Scientist: The target is a DUF469 family protein from Pseudomonadota, possibly just one domain of it: MLKPVSKPRSRRLRKKLHIDEFQQLGFRIEFKLRPGMTDAQEDNFWDEFILEAIEANQLLFAGSETGFVVPMGSVSATPEHQQRVQTWLKARLEVFSVNIGPLMDAWYPESL

The starting binder is a nanobody, numbered sequentially along its chain: QVQLVETGGGLVQPGGSLKLSCAASGSIFEFLTLGWYRQAPGKQRELVATMASNGRIKSEDSVKGRFTISRDNAKNTVYLQMNSLKPEDTAVYYCNASLSYGGRYAYWGQGTQVTVSS

In silico complex, binder last:
């Protein structure tokens, strides 16, 4: 019978698992692209979004017009990250609506 | 970080079947592109099948009709149903989860051995 771990996990393990002081927050986004874009226009939009709105801010993105943003490394997303992504999207002619979700645990949502 | 755990590998006769499972954690699971790759001894890791967050599937030609990828977002799990297995399918099978663009930010499981031998 395996005994449960009775001691607190090490700092290195807590950081790797994103628990306790290393909880990592991210946020959902949803935006809508205007209809009628060619494949080339969509590809260009996505390339610029990933480069300029996401990676330039040390963020990562998963999804499509509905997606999730989380920072690179172990840090949490901040309201400034939300604002930068929202501002970038709202400045694009290709985008006609933007919704930025609240900060939430990227890894263990059930524990909040 | 997405944590990926593969199960379901083993030894099977030619013509047999196996179902691989890969459990993941994280709020971002439903947005990830999920996939299965394999690596035979002495060969490079190769794509078997992927499923994008919108459900779009891509499969290697040699496995089409025999292998089926599926996902269950409620269980945070991706599956590979492998039917009509051949000795050529012998490999370590890896679960992969990647962010939407470029694959530069991807998570890999440790792999599970599949051996098809008469």
């Amino acid at each position: 019978m395996l005994k449960p771990v009775s001691k607190p996990r090490s700092r290195r393990l807590r950081k790797k698992l994103h628990i306790d002081e290393f909880q990592q927050l991210g946020f959902r986004i949803e935006f809508k692209l205007r209809p009628g874009m060619t494949d080339a226009q969509e590809d260009n939009f996505w390339d610029e979004f990933i480069l300029e709105a996401i990676e330039a801010n040390q963020l990562l993105f998963a999804g499509s017009e509905t997606g999730f943003v989380v920072p690179m490394g172990s840090v949490s997303a901040t309201p400034e990250h939300q604002q930068r992504v929202q501002t970038w999207l709202k400045a694009r002619l290709e985008v006609f609506s933007v919704n930025i979700g609240p900060l939430m645990d990227a890894w263990y949502p059930e524990s909040l | 970080q997405v944590q990926l755990v593969e199960t379901g590998g083993g030894l099977v006769q030619p013509g047999g079947s196996l179902k691989l499972s890969c459990a993941a954690s994280g709020s971002i699971f439903e947005f990830l592109t999920l996939g299965w790759y394999r690596q035979a001894p002495g060969k490079q890791r190769e794509l078997v099948a992927t499923m994008a967050s919108n459900g779009r599937i891509k499969s290697e030609d040699s496995v089409k009709g025999r292998f089926t990828i599926s996902r269950d977002n409620a269980k945070n799990t991706v599956y590979l149903q492998m039917n009509s297995l051949k000795p050529e399918d012998t490999a370590v099978y890896y679960c992969n989860a990647s962010l939407s663009y470029g694959g530069r930010y991807a998570y890999w499981g440790q792999g599970t051995q599949v051996t098809v031998s008469s």

How does it sit on the target?

Colleague: The prediction finds no convincing placement for it. Every structure and binding effect we discuss is computed, not measured.

Scientist: Suppose we swap the binder's serine 53 to tyrosine in CDR2 and tyrosine 101 to lysine in CDR3. What happens to binding?

Colleague: It would probably weaken. One loop gains an aromatic ring and the other trades one for a positive charge, but neither design settles on the target, so contacts can't explain the drop.

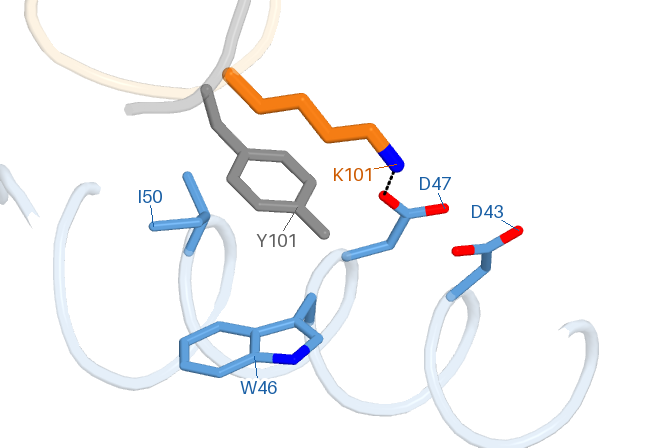
Tyrosine 101 to lysine near target Asp43, Trp46, Asp47 and Ile50, with the old side chain gray, the new one orange and target residues blue. Dashes in these pictures mark polar contacts in a single prediction; only those that persist from model to model count as bonds in the text.

Scientist: True or false: glycine 26 to lysine with leucine 32 to isoleucine, both in CDR1, would cost binding.

Colleague: True, binding is predicted to fall. Lysine adds charge and isoleucine branches nearer the backbone, but without a reliable placement I can't blame either.

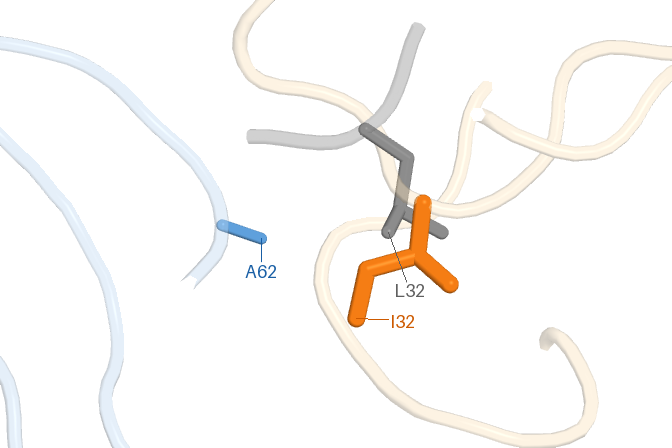
Leucine 32 to isoleucine, with target Ala62.

Scientist: Is binding enhanced by serine 53 to asparagine with serine 100 to arginine in CDR3?

Colleague: No, it is essentially unaltered in the prediction. The larger polar side chains leave the binder unplaced, and we keep the original.

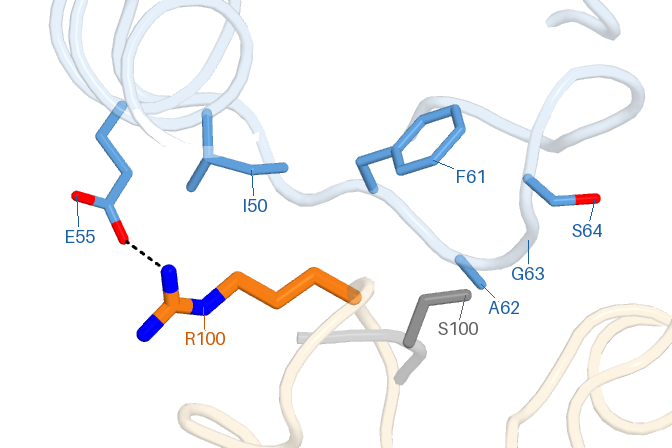
Serine 100 to arginine, with target Ile50, Glu55 and Phe61.

Scientist: Summarise the consequence of serine 27 to histidine with phenylalanine 31 to threonine, both in CDR1.

Colleague: Reduced predicted binding. Position 27 grows and position 31 loses its ring, with no dependable interface to show which matters.

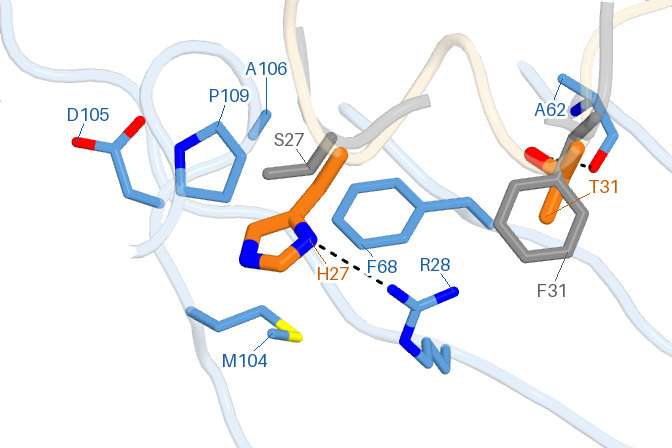
Serine 27 to histidine and phenylalanine 31 to threonine, with target Arg28, Phe68, Asp105 and Ala106.

Scientist: Give me a call on isoleucine 28 to methionine with phenylalanine 31 to valine: keep, cut, or indifferent?

Colleague: Cut; modelled binding worsens, and the placement stays uncertain. Both designs that shrink position 31 suffer, hinting that its ring is useful, though each carries another swap.

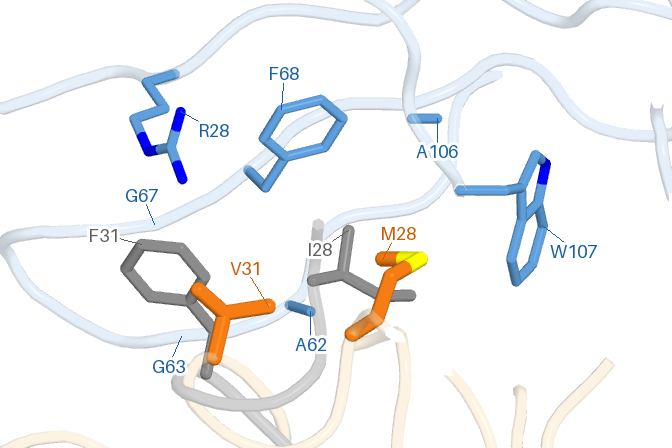
Isoleucine 28 to methionine and phenylalanine 31 to valine, with target Arg28, Phe68 and Trp107.

Scientist: Suppose we try serine 53 to glycine with leucine 99 to alanine in CDR3?

Colleague: Binding would probably weaken. Glycine can loosen a loop and alanine offers less hydrophobic surface, but there are no trustworthy contacts to test either idea.

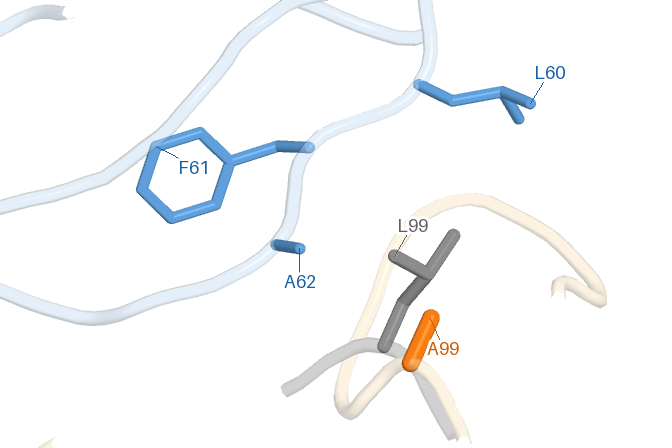
Leucine 99 to alanine, with target Leu60, Phe61 and Ala62.

Scientist: True or false: phenylalanine 31 to tyrosine with serine 100 to asparagine would cost binding.

Colleague: False; it gains predicted binding and becomes the best design so far. A definite placement now emerges. The binder's Tyr31 lies against the target's strand residues Arg28, Ala62, Thr66, Gly67 and Phe68. It hydrogen-bonds to Arg28, and its backbone bonds to that of Gly63.

The binder's Asn100 rests against target Ile50 and Leu60 and hydrogen-bonds to Glu55 on a helix. It also bonds to the backbone of target Phe61, including a backbone-to-backbone link like that between paired strands. Tyrosine's hydroxyl and asparagine's amide plausibly help fix the loops in place, but the credit is shared.

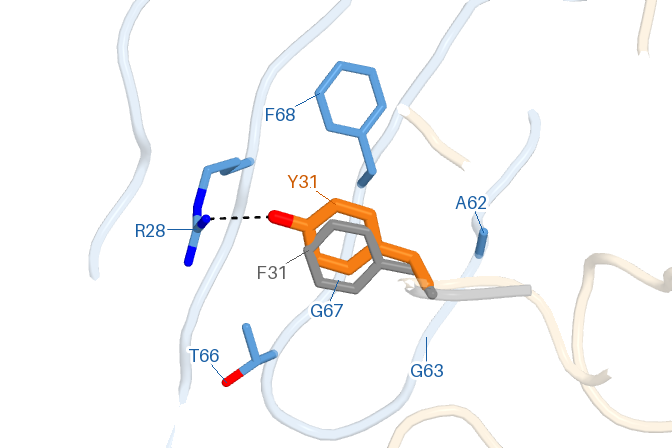
Phenylalanine 31 to tyrosine, with target Arg28, Ala62, Gly63 and Phe68.

Scientist: Building on that, is binding enhanced by leucine 99 to valine with asparagine 100 to aspartate?

Colleague: No, it is predicted to diminish, and the placement becomes uncertain again. The binder's Leu99 covers the target strand at Leu60, Phe61 and Ala62, which shorter valine may reach less well. Aspartate cannot donate hydrogen bonds as the amide does, and would bring negative charge near target Glu55. Either could contribute.

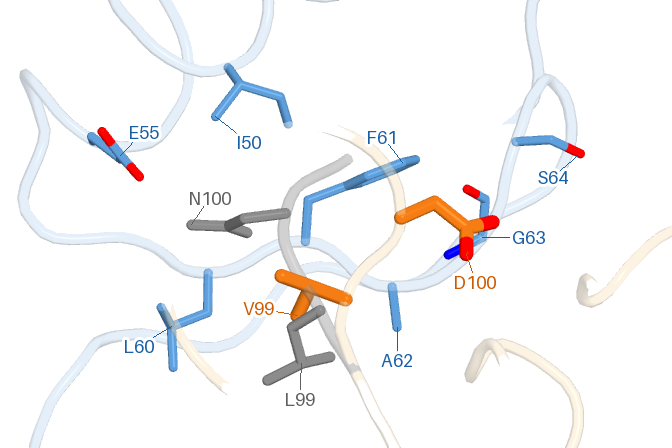
Asparagine 100 to aspartate and leucine 99 to valine, laid onto the earlier design's pose, with target Glu55, Leu60, Phe61 and Ala62.

Scientist: Summarise tyrosine 31 to tryptophan with tyrosine 105 to glycine in CDR3.

Colleague: Greatly reduced predicted binding, with no settled placement. Tryptophan is bulkier and lacks the hydroxyl that probably engages target Arg28. Glycine removes the ring lying against target Leu60 and Met72. Both loops may lose support at once.

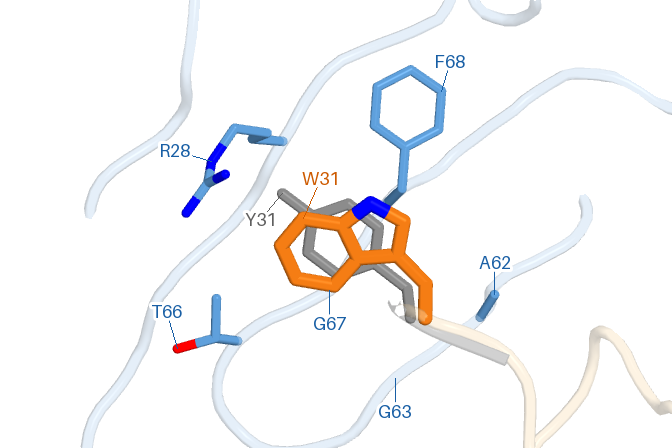
Tyrosine 31 to tryptophan, with target Arg28, Thr66 and Phe68.

Scientist: Keep, cut, or indifferent on asparagine 100 to aspartate with tyrosine 101 to proline?

Colleague: Cut; computed binding worsens sharply and the binder loses its defined position. Its Tyr101 hydrogen-bonds to target Asp43 and leans on the helical residues Trp46 and Ile50. Proline gives up that aromatic ring and constrains the backbone right beside the link to target Phe61. Aspartate may add to the damage.

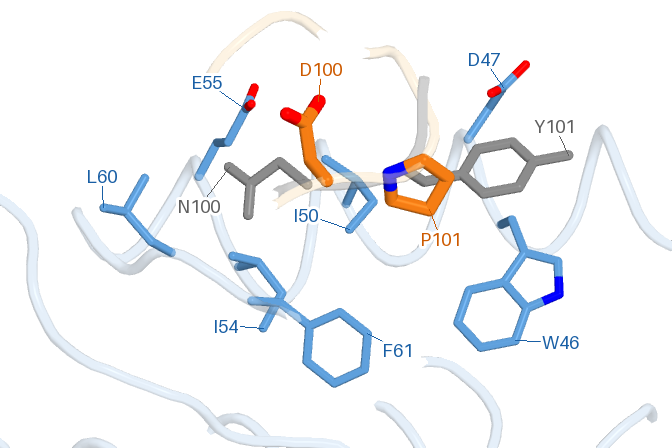
Asparagine 100 to aspartate and tyrosine 101 to proline, with target Trp46, Ile50, Glu55 and Phe61.

Scientist: Suppose we introduce isoleucine 28 to tyrosine with tyrosine 101 to phenylalanine?

Colleague: Binding would likely improve, so both carry forward. Where the binder's Ile28 meets target Phe68 and Trp107, Tyr28 meets Phe68, Val70 and Ala106. The binder's Phe101 gives up the bond to Asp43, keeps Trp46 and Ile50, and adds Phe61. I infer that these hydrophobic patches suit rings and that the hydroxyl at 101 is dispensable, though I can't separate the swaps.

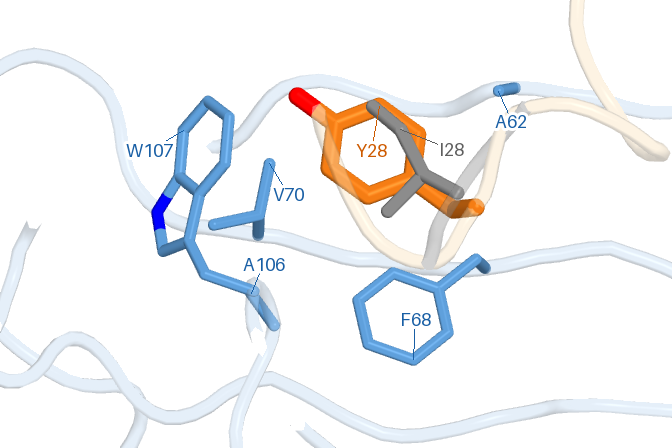
Isoleucine 28 to tyrosine, with target Phe68, Val70, Ala106 and Trp107.

Scientist: True or false: glycine 26 to asparagine would cost binding.

Colleague: False; predicted binding rises, and this is now the best design so far. The binder's Gly26 only grazes target Ala106 and Trp107, whereas Asn26 rests against Trp107. A modest side chain may help by meeting that loop's ring or by steadying CDR1. The earlier lysine, in a paired swap on an unplaced binder, offers no clean comparison.

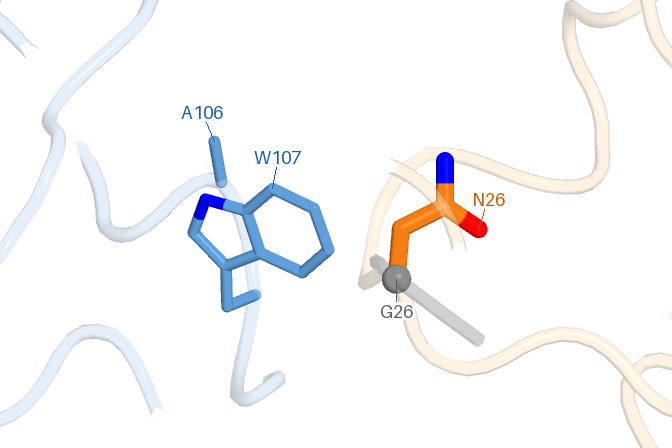
Glycine 26 to asparagine, with target Ala106 and Trp107.

Scientist: Is binding enhanced by asparagine 100 to aspartate with glycine 103 to arginine in CDR3?

Colleague: No, it is predicted to stay about level, so neither is kept. The binder's Asp100 retains the bonds to Phe61's backbone, but the hydrogen bond to target Glu55 gives way to a close approach of like charges. Gly103 has no lasting contact, while Arg103 lies against target Ile50 and forms a salt bridge with Asp47. That gain may offset the repulsion.

Elsewhere, the binder's Gln1 bonds to the backbone of target Gly73, and its Gln3 replaces Asn26 against Trp107.

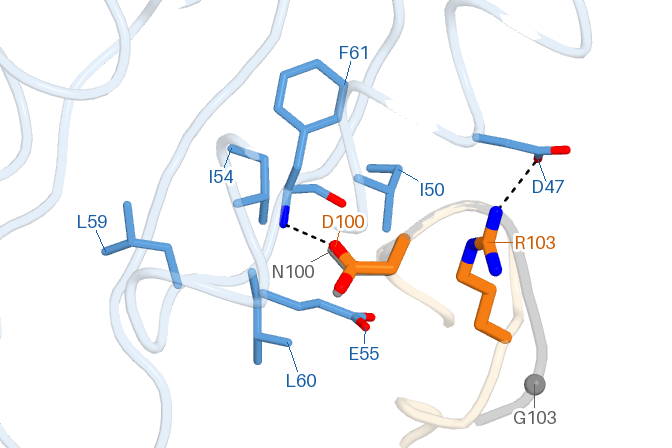
Asparagine 100 to aspartate and glycine 103 to arginine, with target Asp47, Ile50, Glu55 and Phe61.

Scientist: Summarise leucine 99 to phenylalanine alone.

Colleague: Reduced predicted binding, so we keep leucine. The ring retains target Leu60, Phe61 and Ala62 and reaches Val70 too, but the binder's Asn26 leaves Trp107. Perhaps fitting the larger side chain nudges the loops. Extra contact at one spot need not help the whole interface.

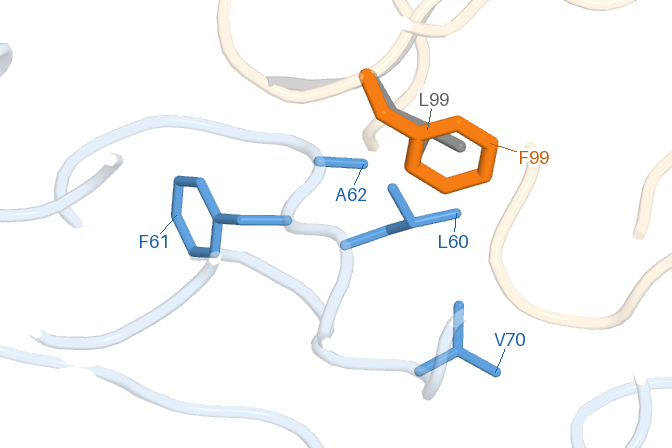
Leucine 99 to phenylalanine, with target Leu60, Phe61, Ala62 and Val70.

Scientist: Your call on leucine 34 to methionine in CDR1, together with leucine 99 to phenylalanine?

Colleague: Keep both; modelled binding improves on the best design so far. The binder's Phe99 covers the same strand residues as leucine, and Asn26 again leaves target Trp107. Its framework Gln1 now touches target Leu60 and hydrogen-bonds to the backbones of Pro71 and Gly73.

Since phenylalanine alone does worse, methionine makes the difference in this pairing. Neither Leu34 nor Met34 steadily touches the target, so the effect is presumably indirect, perhaps flexible methionine accommodating the ring.

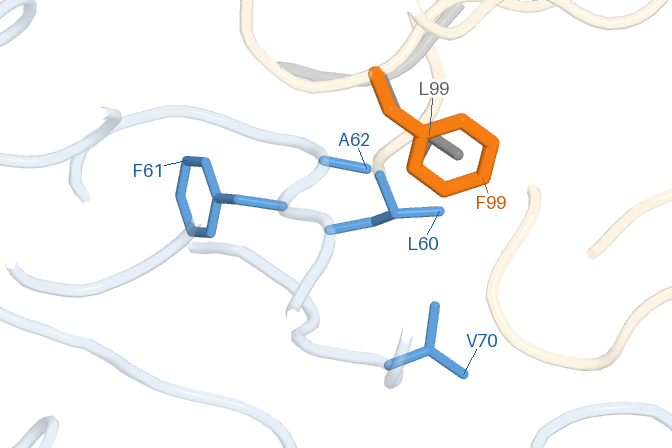
Leucine 99 to phenylalanine, with target Leu60, Phe61, Ala62 and Val70.

Scientist: Suppose we then swap tyrosine 28 to isoleucine and phenylalanine 99 to isoleucine?

Colleague: Binding would probably weaken a great deal. The binder's Tyr28 sits against target Phe68 and Ala106, but Ile28 merely brushes Ala106. Ile99 keeps Leu60 and Phe61 while losing Ala62, and the binder's Gln1 loses its hold on Leu60, Pro71 and Gly73. Isoleucine is hydrophobic too, so reach and shape seem to matter, though the blame can't be divided.

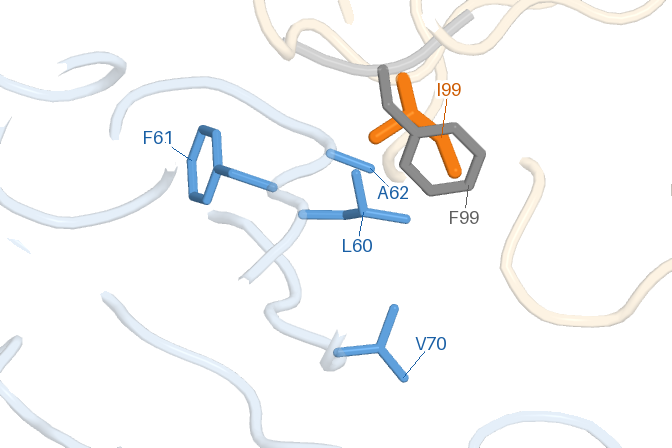
Phenylalanine 99 to isoleucine, with target Leu60, Phe61, Ala62 and Val70.

Scientist: Which design is best overall?

Colleague: The one carrying Asn26, Tyr28, Tyr31, Met34, Phe99, Asn100 and Phe101. It has a confidently modelled interface and is predicted to bind far better than the start.

Its sequence is: QVQLVETGGGLVQPGGSLKLSCAASNSYFEYLTMGWYRQAPGKQRELVATMASNGRIKSEDSVKGRFTISRDNAKNTVYLQMNSLKPEDTAVYYCNASFNFGGRYAYWGQGTQVTVSS

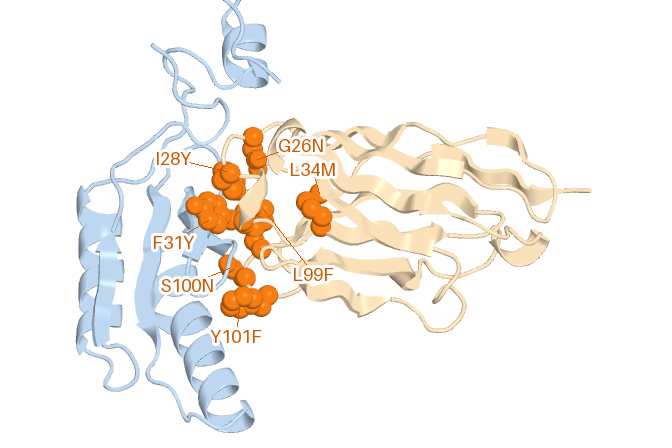
The whole final complex, with the target pale blue, the binder pale orange and side chains that differ from the start as orange spheres.

Scientist: What does this target want from a binder?

Colleague: The predictions favor aromatic rings anchored by hydrogen bonds. In CDR1, that means tyrosine at 31 beside target Arg28 and Phe68, and tyrosine at 28 against Phe68 and Ala106. The binder's small Ser27 bonds to the backbone of the target loop at Asp105 and Ala106. Asparagine is favored at 26, although its Trp107 contact doesn't persist.

In CDR3, they favor asparagine at 100 for target Glu55 and the Phe61 backbone, phenylalanine at 101 against Trp46 and Ile50, and tyrosine at 105 against Leu60 and Met72. Position 99 covers Leu60 through Ala62 with leucine, or better with phenylalanine when 34 is methionine. The binder's framework Gln1 and Gln3 add support at the target's Gly73 and Trp107.

The predictions argue against small or beta-branched residues at 31 and 99, isoleucine at 28, tryptophan at 31, proline at 101, glycine at 105, and uncompensated negative charge near target Glu55. Those warnings come from paired swaps, so each is an inference.